Shaping a minibinder for a SET domain-containing protein

The target is a SET domain-containing protein from Pseudomonadota.

Target sequence: MPAIASRKSYRVGRSKTGLGLFATMPIKKGTRIIRYFGPILDCRIPEHDEIENKYLFELNGRWTIDGSVRKNLARYINHSCRPNAESDVRPRERKVFIRAIKNIEPGDEINYDYGSDYFKAYLKPIGCKCPSCENKRKKQRAEARAERAKVKARAERKAQKAGAKSLKKSTKKKKLNGHAVAKKSRARA

Starting minibinder sequence: MPWFEHMMRRMERALRRLENADELIREFLRRLREAGAREYEEVRRIFREMMREVAREYAGRGIEIRF

This is the structural model for those sequences.
């Protein structure tokens, strides 16, 4: 397996939640990226159905892939609520491939939606930590900061305009209002 | 499918003969949420703890639960 002669379209790297799989070159939508492979377990055999590890992949009600083998790099692919890939399950062949469902750029983490109804119901109350959900929260915070800045800037322009108008007409409204300008400014941090 | 989906399918298979299977599945999910369980080993521990409880309860009634 000489690394010099070929370049894989993916590599293992660090993600926020541990290890993940990342694109090393552009991957076109529809591309079969990698196979999720390992020994096939038959759930009708009690000794097989009792095997436990975090890399089991359910094919159907009978067959499961034990993906805990060293060369199965697909086992590092993480979940996303907005995935760029999907599992392509071939029950007759007892194979699973991970396939791009949109164009993937170099450096992007490859991910797919793990979600059954159980998985989604479990994540809803405790919150999903996938990058998509984290970025959504970051974006919401940034938008809130920008909106507050806009509101502040409008208030400052309005105050300057009112001040210029007041000098021209010599109104007394501001003295009656007891402009306690400092009462709110320093506590807001 | 990730390990969580497989674990839930194992739970469904183990409980298939019980009329209260849905209630037991809801209870499992509740325990996970209360514990804040996110990692495989933590979720697996809770799964086995609860399934042992269920297995003990039904053994006296002649129903063997394997998981």
């Amino acid at each position: 397996m000489p690394a010099i002669a070929s370049r894989k379209s993916y590599r293992v790297g660090r993600s926020k939640t541990g290890l993940g799989l990342f694109a090393t070159m552009p991957i076109k939508k529809g591309t079969r990226i990698i196979r999720y492979f390992g020994p096939i377990l038959d759930c009708r055999i009690p000794e097989h159905d009792e095997i436990e590890n975090k890399y089991l992949f359910e094919l159907n009600g009978r067959w499961t892939i034990d993906g805990s083998v060293r060369k199965n790099l697909a086992r590092y692919i993480n979940h996303s609520c907005r995935p760029n890939a999907e599992s392509d399950v071939r029950p007759r062949e007892r194979k699973v491939f991970i396939r791009a469902i949109k164009n993937i750029e170099p450096g992007d983490e490859i991910n797919y939606d793990y979600g059954s109804d159980y998985f989604k119901a479990y994540l809803k109350p405790i919150g999903c930590k996938c990058p998509s959900c984290e970025n959504k929260r970051k974006k919401q915070r940034a938008e809130a900061r920008a909106e507050r800045a806009k509101v502040k800037a409008r208030a400052e322009r309005k105050a300057q305009k009112a001040g210029a108008k007041s000098l021209k007409k010599s109104t007394k409204k501001k003295k009656l209002n007891g402009h306690a300008v400092a009462k709110k400014s320093r506590a807001r941090a | 499918m990730p390990w969580f989906e497989h674990m839930m399918r194992r739970m469904e298979r183990a409980l298939r003969r019980l009329e209260n299977a849905d209630e037991l599945i809801r209870e499992f999910l509740r325990r996970l949420r209360e514990a804040g369980a996110r990692e495989y080993e933590e979720v697996r521990r809770i799964f086995r703890e609860m399934m042992r409880e269920v297995a003990r309860e039904y053994a006296g009634r002649g129903i063997e639960i394997r998981f």

All structures and binding effects here are predictions made by evaluating computer-generated interfaces, and none has been measured.

What happens with Y40N? In the starting design, which serves as the reference until a candidate outranks it, binder Tyr40 in helix 3 lies against target Asn53 and Lys54 and hydrogen bonds to the Asn53 backbone. The candidate ranks far lower. It cannot be placed reliably on the target, so its contacts are unknown, but asparagine is probably too small to cover the surface that the ring does.

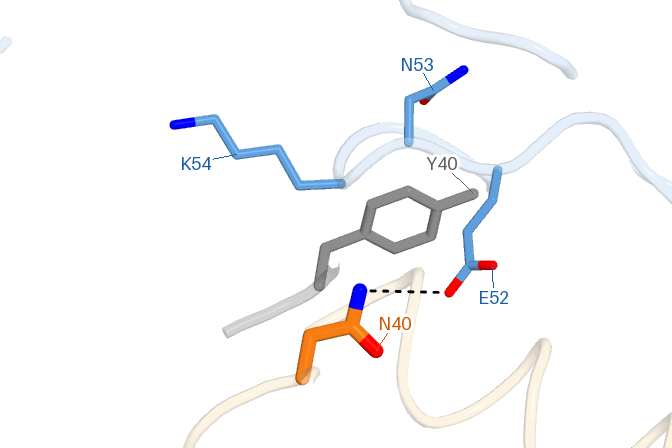
Y40N beside target Glu52, Asn53 and Lys54, with the old side chain in gray, the new one in orange and target residues in blue. Throughout, dashed lines are the polar contacts of just the one model drawn; the text goes by what most predictions agree on, which may be fewer bonds.

How does the binder respond to H6M? Its His6, in helix 1, rests on target Leu56 and Thr64 and hydrogen bonds to Glu58. Predicted binding is far weaker than for the reference, and no dependable bound arrangement emerges. Methionine offers nonpolar bulk, but this partly polar site may need the flat shape and hydrogen-bonding nitrogens of histidine.

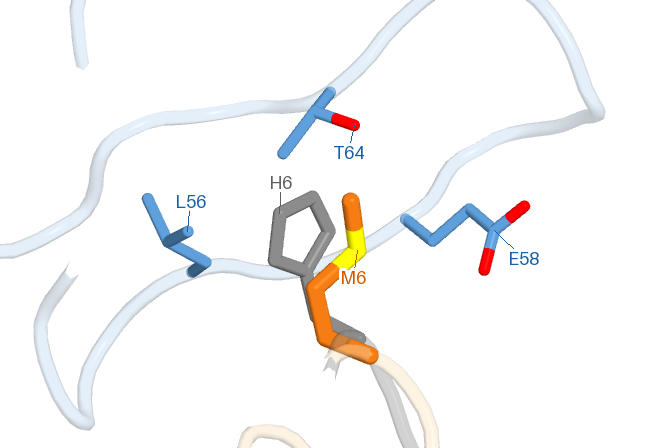
H6M with target Leu56, Glu58 and Thr64.

What does Y40M do? This replacement again removes the binder tyrosine that covers target Asn53 and Lys54 and bonds to the Asn53 backbone. The result is a large predicted loss, with the binder's position left uncertain. A long, flexible hydrophobic chain is apparently no substitute for a broad, rigid ring against this target loop.

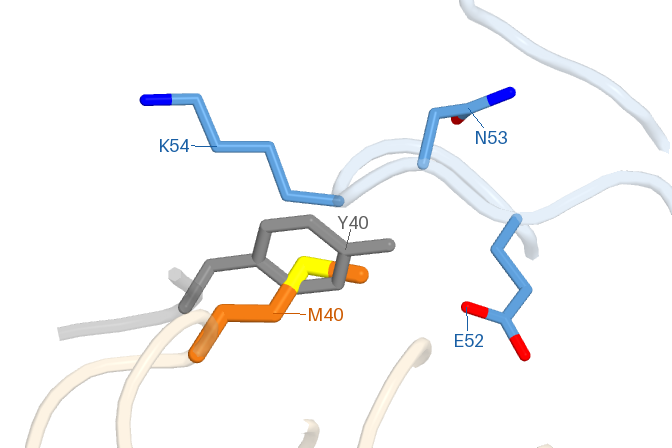
Y40M next to target Glu52, Asn53 and Lys54.

Where does M1L rank? Binder Met1, just ahead of helix 1, touches target Tyr114. The candidate ranks worse than the reference. Leu1 reaches both Tyr114 and Phe119 of the target, while binder Arg38 loses its hydrogen bond to the backbone of target Gly127. Branched leucine may fit these rings less comfortably than pliable methionine, although the local contacts do not explain the loss.

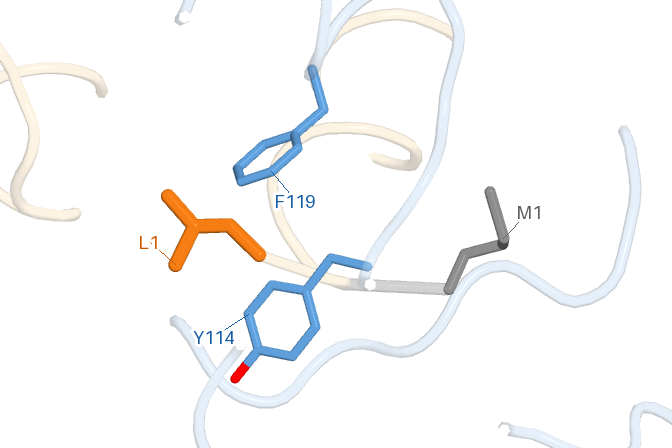
M1L near target Tyr114 and Phe119, with the old binder laid onto the new pose.

What is the effect of F4I? Binder Phe4, in helix 1, nestles among target Tyr118, Phe119 and Tyr122. The predicted effect is negative. Ile4 keeps Phe119 and Tyr122, but neither it nor binder Ile25 holds on to Tyr118. Target Glu58 also trades its bonds with binder His6 and Arg13 for a salt bridge with Arg9. Isoleucine seems too short to span the three aromatic side chains.

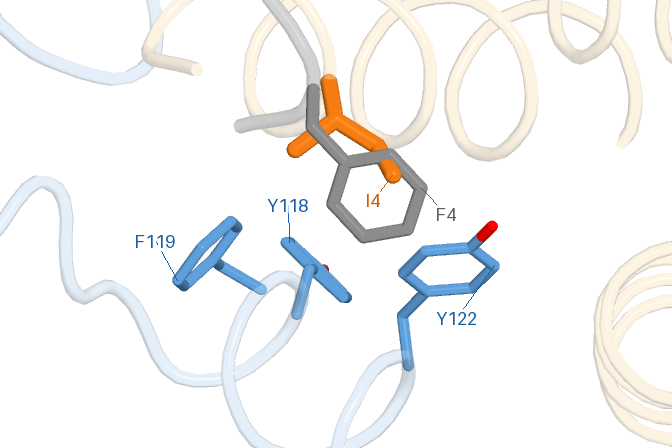
F4I among target Tyr118, Phe119 and Tyr122.

How does R44N fare? Binder Arg44, in helix 3, leans on target Glu52 and forms a salt bridge with it. The candidate ranks about level with the reference and is not kept. Asn44 hydrogen bonds to Glu52, while binder Arg13 loses its bridge to target Glu58 and binder Ile25 comes away from target Tyr118. The charge at position 44 appears dispensable, perhaps because binder Arg10 and Arg48 also pair with Glu52.

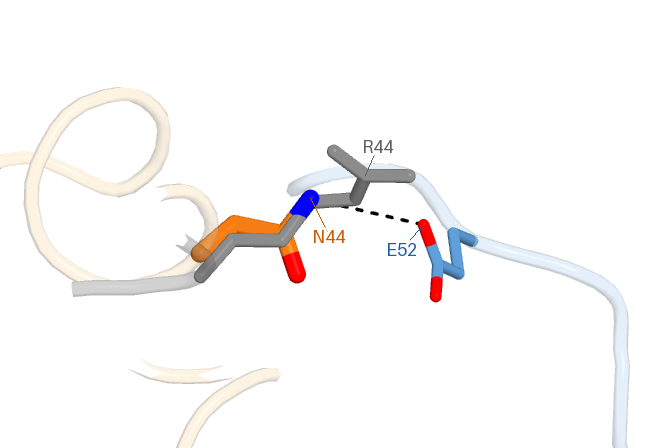
R44N beside target Glu52.

What follows from E12M? Binder Glu12, in helix 1, both touches and hydrogen bonds to target Tyr118. Predicted binding is weaker. Met12 still touches the ring but makes no hydrogen bond, which suggests that this tyrosine benefits from a polar partner. Other shifts may contribute: binder His6 loses its bond to target Glu58 and its contact with Thr64, and binder Arg13 leaves target Cys43, although binder Arg9 gains a bridge to Glu58.

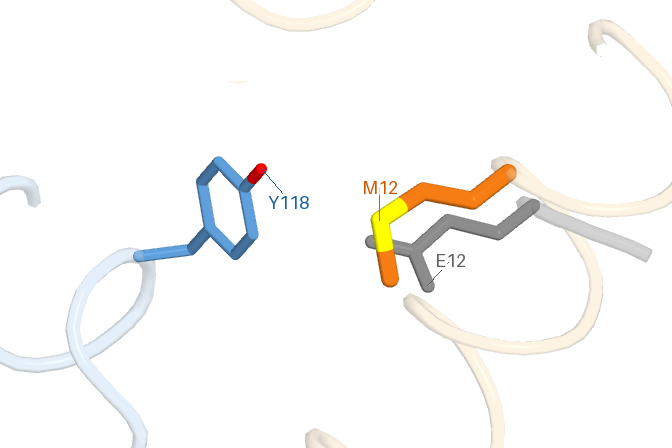
E12M with target Tyr118.

Does R38K change the ranking? Binder Arg38, in the loop before helix 3, hydrogen bonds to the backbone of target Ile126 and Gly127 and lies against Ile126 and the similarly charged Lys129. The ranking is essentially unchanged, and the reference stands. Lys38 gives up the bonds and the packing while remaining near the charge of Lys129, so those contacts probably add little overall.

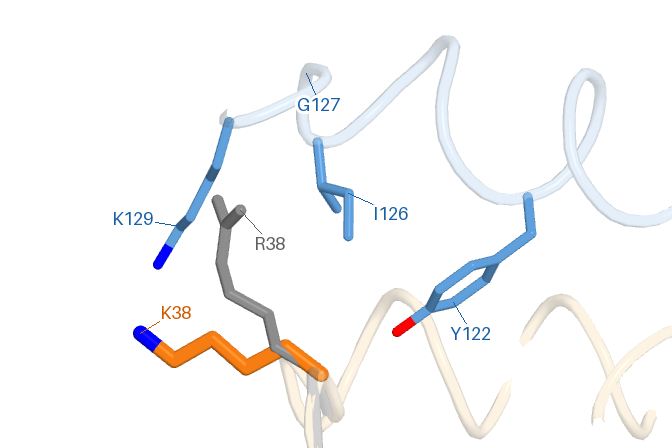
R38K near target Tyr122, Ile126, Gly127 and Lys129.

What comes of R13E? Binder Arg13, in helix 1, touches target Cys43 and forms salt bridges with Asp49 and Glu58. This candidate ranks lower. Glu13 finds no lasting partner, and binder Glu5, His6 and Arg10 each lose a hydrogen bond to the target, though binder Arg9 picks up a bridge to Glu58. The likely cause is the loss of a long, positive side chain that can reach the target's acids.

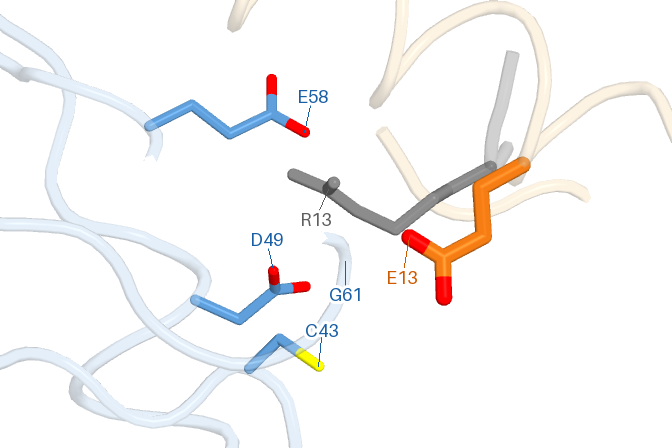
R13E with target Cys43, Asp49, Glu58 and Gly61.

How does Y40W compare with the reference? Binder Tyr40 supplies packing against target Asn53 and Lys54, plus the hydrogen bond to the Asn53 backbone. Predicted binding is about the same, so tyrosine stays. Trp40 lacks that bond but spreads over target Glu52, Asn53 and Lys54. Set beside the asparagine and methionine results, this suggests that a large aromatic face matters more here than the hydroxyl group.

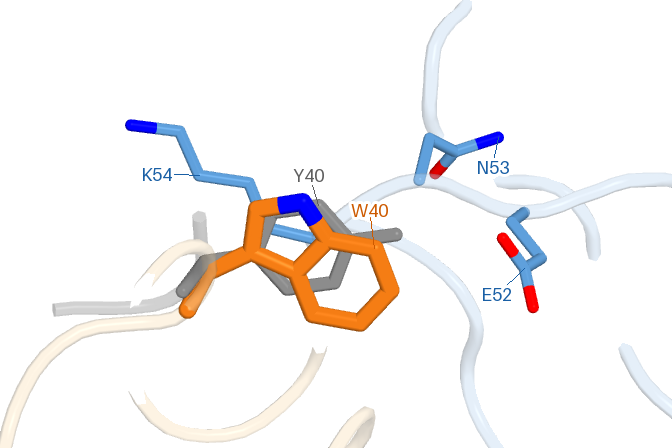
Y40W alongside target Glu52, Asn53 and Lys54.

What does F4A bring? The binder's Phe4 ring contacts target Tyr118, Phe119 and Tyr122. Replacing it brings a predicted loss. Ala4 touches only Phe119, and binder Glu5, Ile25 and Arg38 each lose a target contact. Binder Leu32 now meets Phe119 and binder Arg9 pairs with target Glu58, without making up the difference. As with isoleucine, a smaller side chain seems to leave the aromatic cluster underfilled.

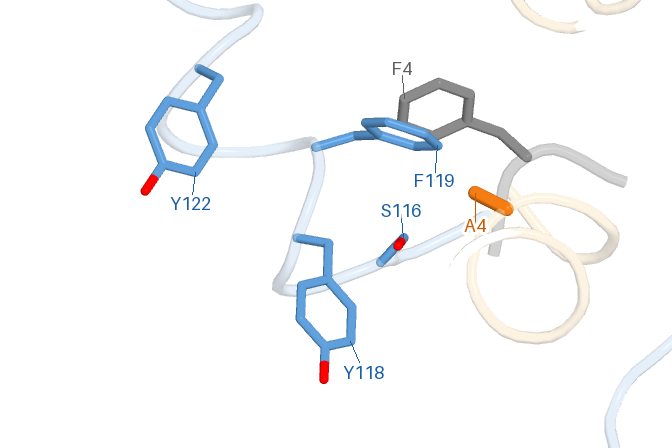
F4A with target Ser116, Tyr118, Phe119 and Tyr122.

Where does F67Y land? Phe67, at the binder's tail end, only grazes target Glu50. The predicted effect is neutral, and the replacement is not adopted. Tyr67 makes no persistent contact with the target, so its added hydroxyl presumably has nothing to contribute.

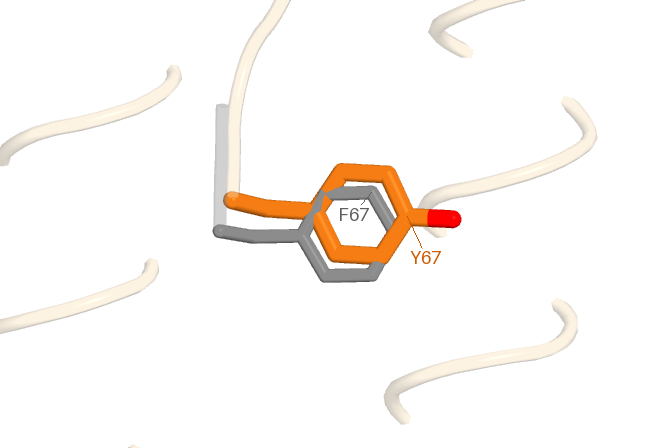
F67Y, with no target residue close enough to be drawn.

What happens with R44L? Binder Arg44 lies against target Glu52 and pairs with its charge. The candidate ranks higher and becomes the reference. Leu44 keeps the packing without the salt bridge, and binder Arg66 gains a bridge to target Glu47. Binder Arg13 loses its bridge to target Glu58 and binder Ile25 loosens from target Tyr118, as with R44N. Leucine may suit the nonpolar stem of Glu52, and it favors a helix more than asparagine does, though the new tail contact could also help.

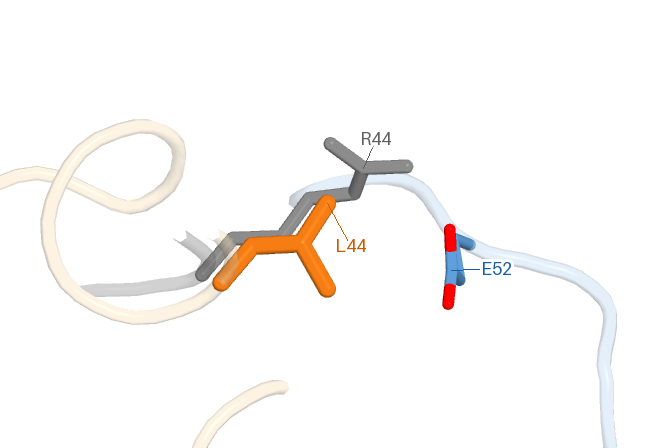
R44L next to target Glu52.

With Leu44 carried forward, what does I25Y do? Binder Ile25, in helix 2, now just brushes target Tyr118. The candidate ranks about the same as the new reference and is set aside. Despite its size, Tyr25 establishes no stable target contact, which suggests that this position is peripheral to the interface.

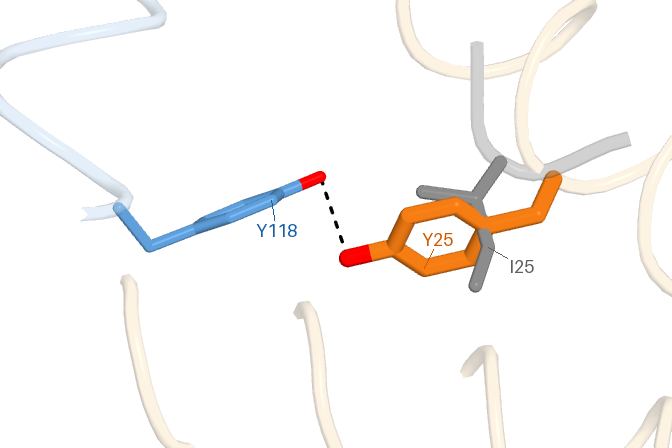
I25Y near target Tyr118.

How does R13H fare? In the current reference, binder Arg13 touches target Cys43, bridges to Asp49 and hydrogen bonds to the Gly61 backbone. The predicted effect is strongly negative. His13 holds none of these contacts, and binder Arg66 parts from target Pro46 and Glu47, although binder Ile25 returns to target Tyr118. Shorter and mostly uncharged, histidine probably cannot link the sites that arginine does.

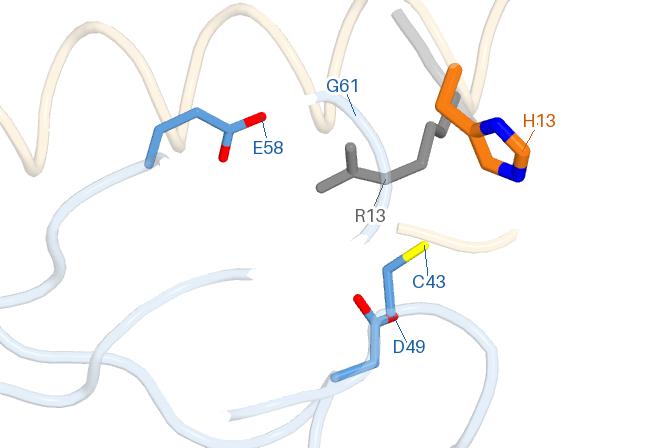
R13H with target Cys43, Asp49, Glu58 and Gly61.

And what of R13F? It replaces the same binder arginine, with its links to target Cys43, Asp49 and Gly61. The candidate ranks far worse, and its modelled placement is too uncertain to read contacts from. Phenylalanine has bulk, but its side chain offers neither charge nor a hydrogen-bond donor. Together, the replacements at this position point to a need for arginine's reach and positive tip.

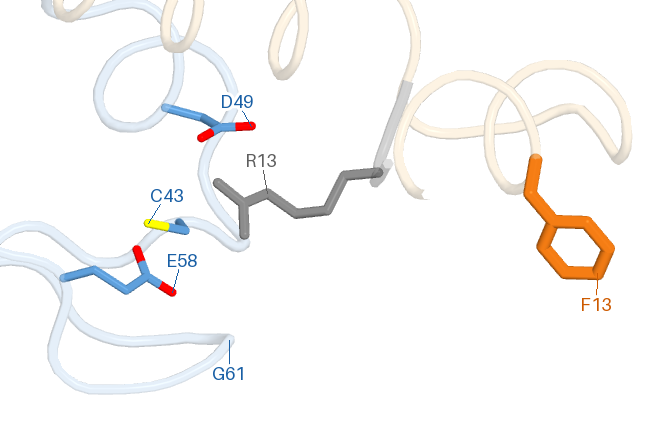
R13F laid onto the earlier design's pose, near target Cys43, Asp49, Glu58 and Gly61.

What is the effect of H6N? Binder His6 now sits against target Leu56 and Thr64 and hydrogen bonds to Thr64. Predicted binding is much weaker. Asn6 keeps that bond and the Leu56 contact but no longer packs against Thr64. Target Glu52 loses packing from binder Arg10 and its bridge to Arg48 while gaining a bond from Tyr40, and binder Glu5 leaves target Glu58. Since methionine also ranks far lower, the site seems to need histidine's ring shape and polarity together.

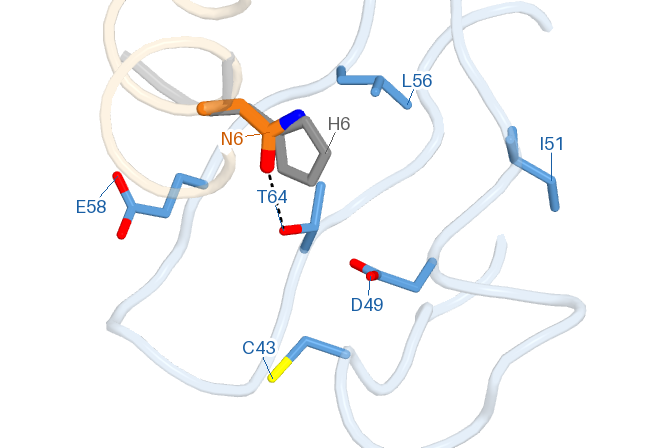
H6N with target Cys43, Asp49, Ile51, Leu56, Glu58 and Thr64.

Where does R48H rank? Binder Arg48, one turn along helix 3 from Leu44, forms a salt bridge with target Glu52. The replacement gives a predicted gain and is kept. His48 hydrogen bonds to Glu52 instead, with no contact changes elsewhere. One possible reason is that binder Arg10 already balances the charge of Glu52, and a compact hydrogen-bonding partner costs less to hold in place than a second flexible arginine.

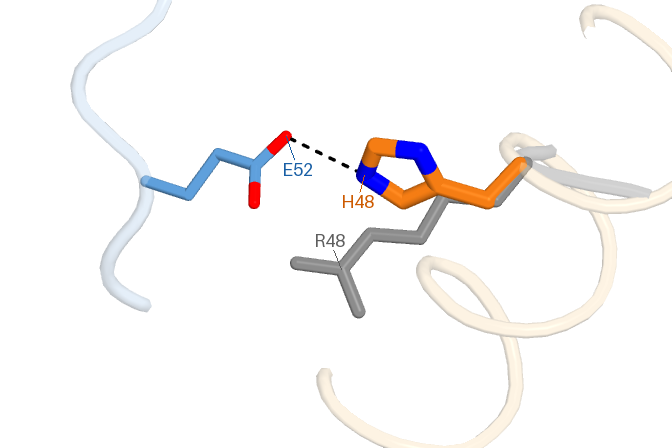
R48H beside target Glu52.

The best design overall carries R44L and R48H. It ranks far higher than the starting design, and its interface is predicted with confidence.

Final minibinder sequence: MPWFEHMMRRMERALRRLENADELIREFLRRLREAGAREYEEVLRIFHEMMREVAREYAGRGIEIRF

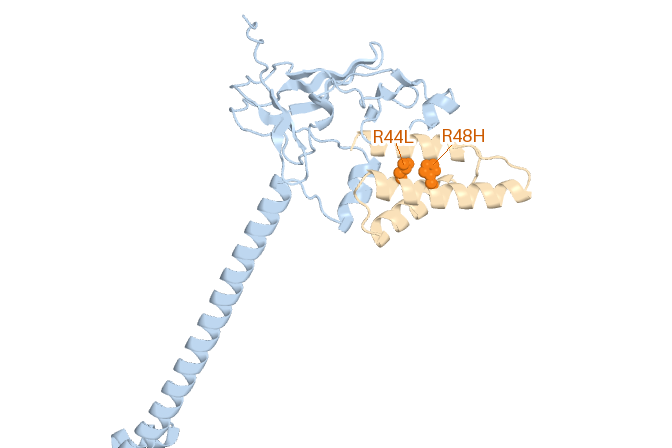
The whole final complex, with the target in pale blue, the binder in pale orange and the side chains changed by R44L and R48H as orange spheres.

For this target, the predictions favor a binder whose first helix serves both an aromatic patch and an acidic one. Facing target Tyr114, Tyr118, Phe119 and Tyr122, they prefer flexible methionine at binder position 1, an aromatic ring at 4 and a hydrogen-bonding glutamate at 12. Binder position 6 is best served by histidine against target Leu56 and Thr64, and position 13 by arginine reaching target Asp49 and the Gly61 backbone.

In helix 3, the predictions favor tyrosine or tryptophan at binder position 40, lying over the target loop from Glu52 to Lys54. Around target Glu52 they prefer a mix of partners to three arginines: a salt bridge from binder Arg10, nonpolar packing from Leu44 and a hydrogen bond from His48. The replacements tried at binder positions 25, 38 and 67 make little predicted difference. The changes to avoid are removing the rings at 4, 6 and 40, branching the side chain at 1, losing the hydrogen bond at 12, and giving up the long, positive side chain at 13.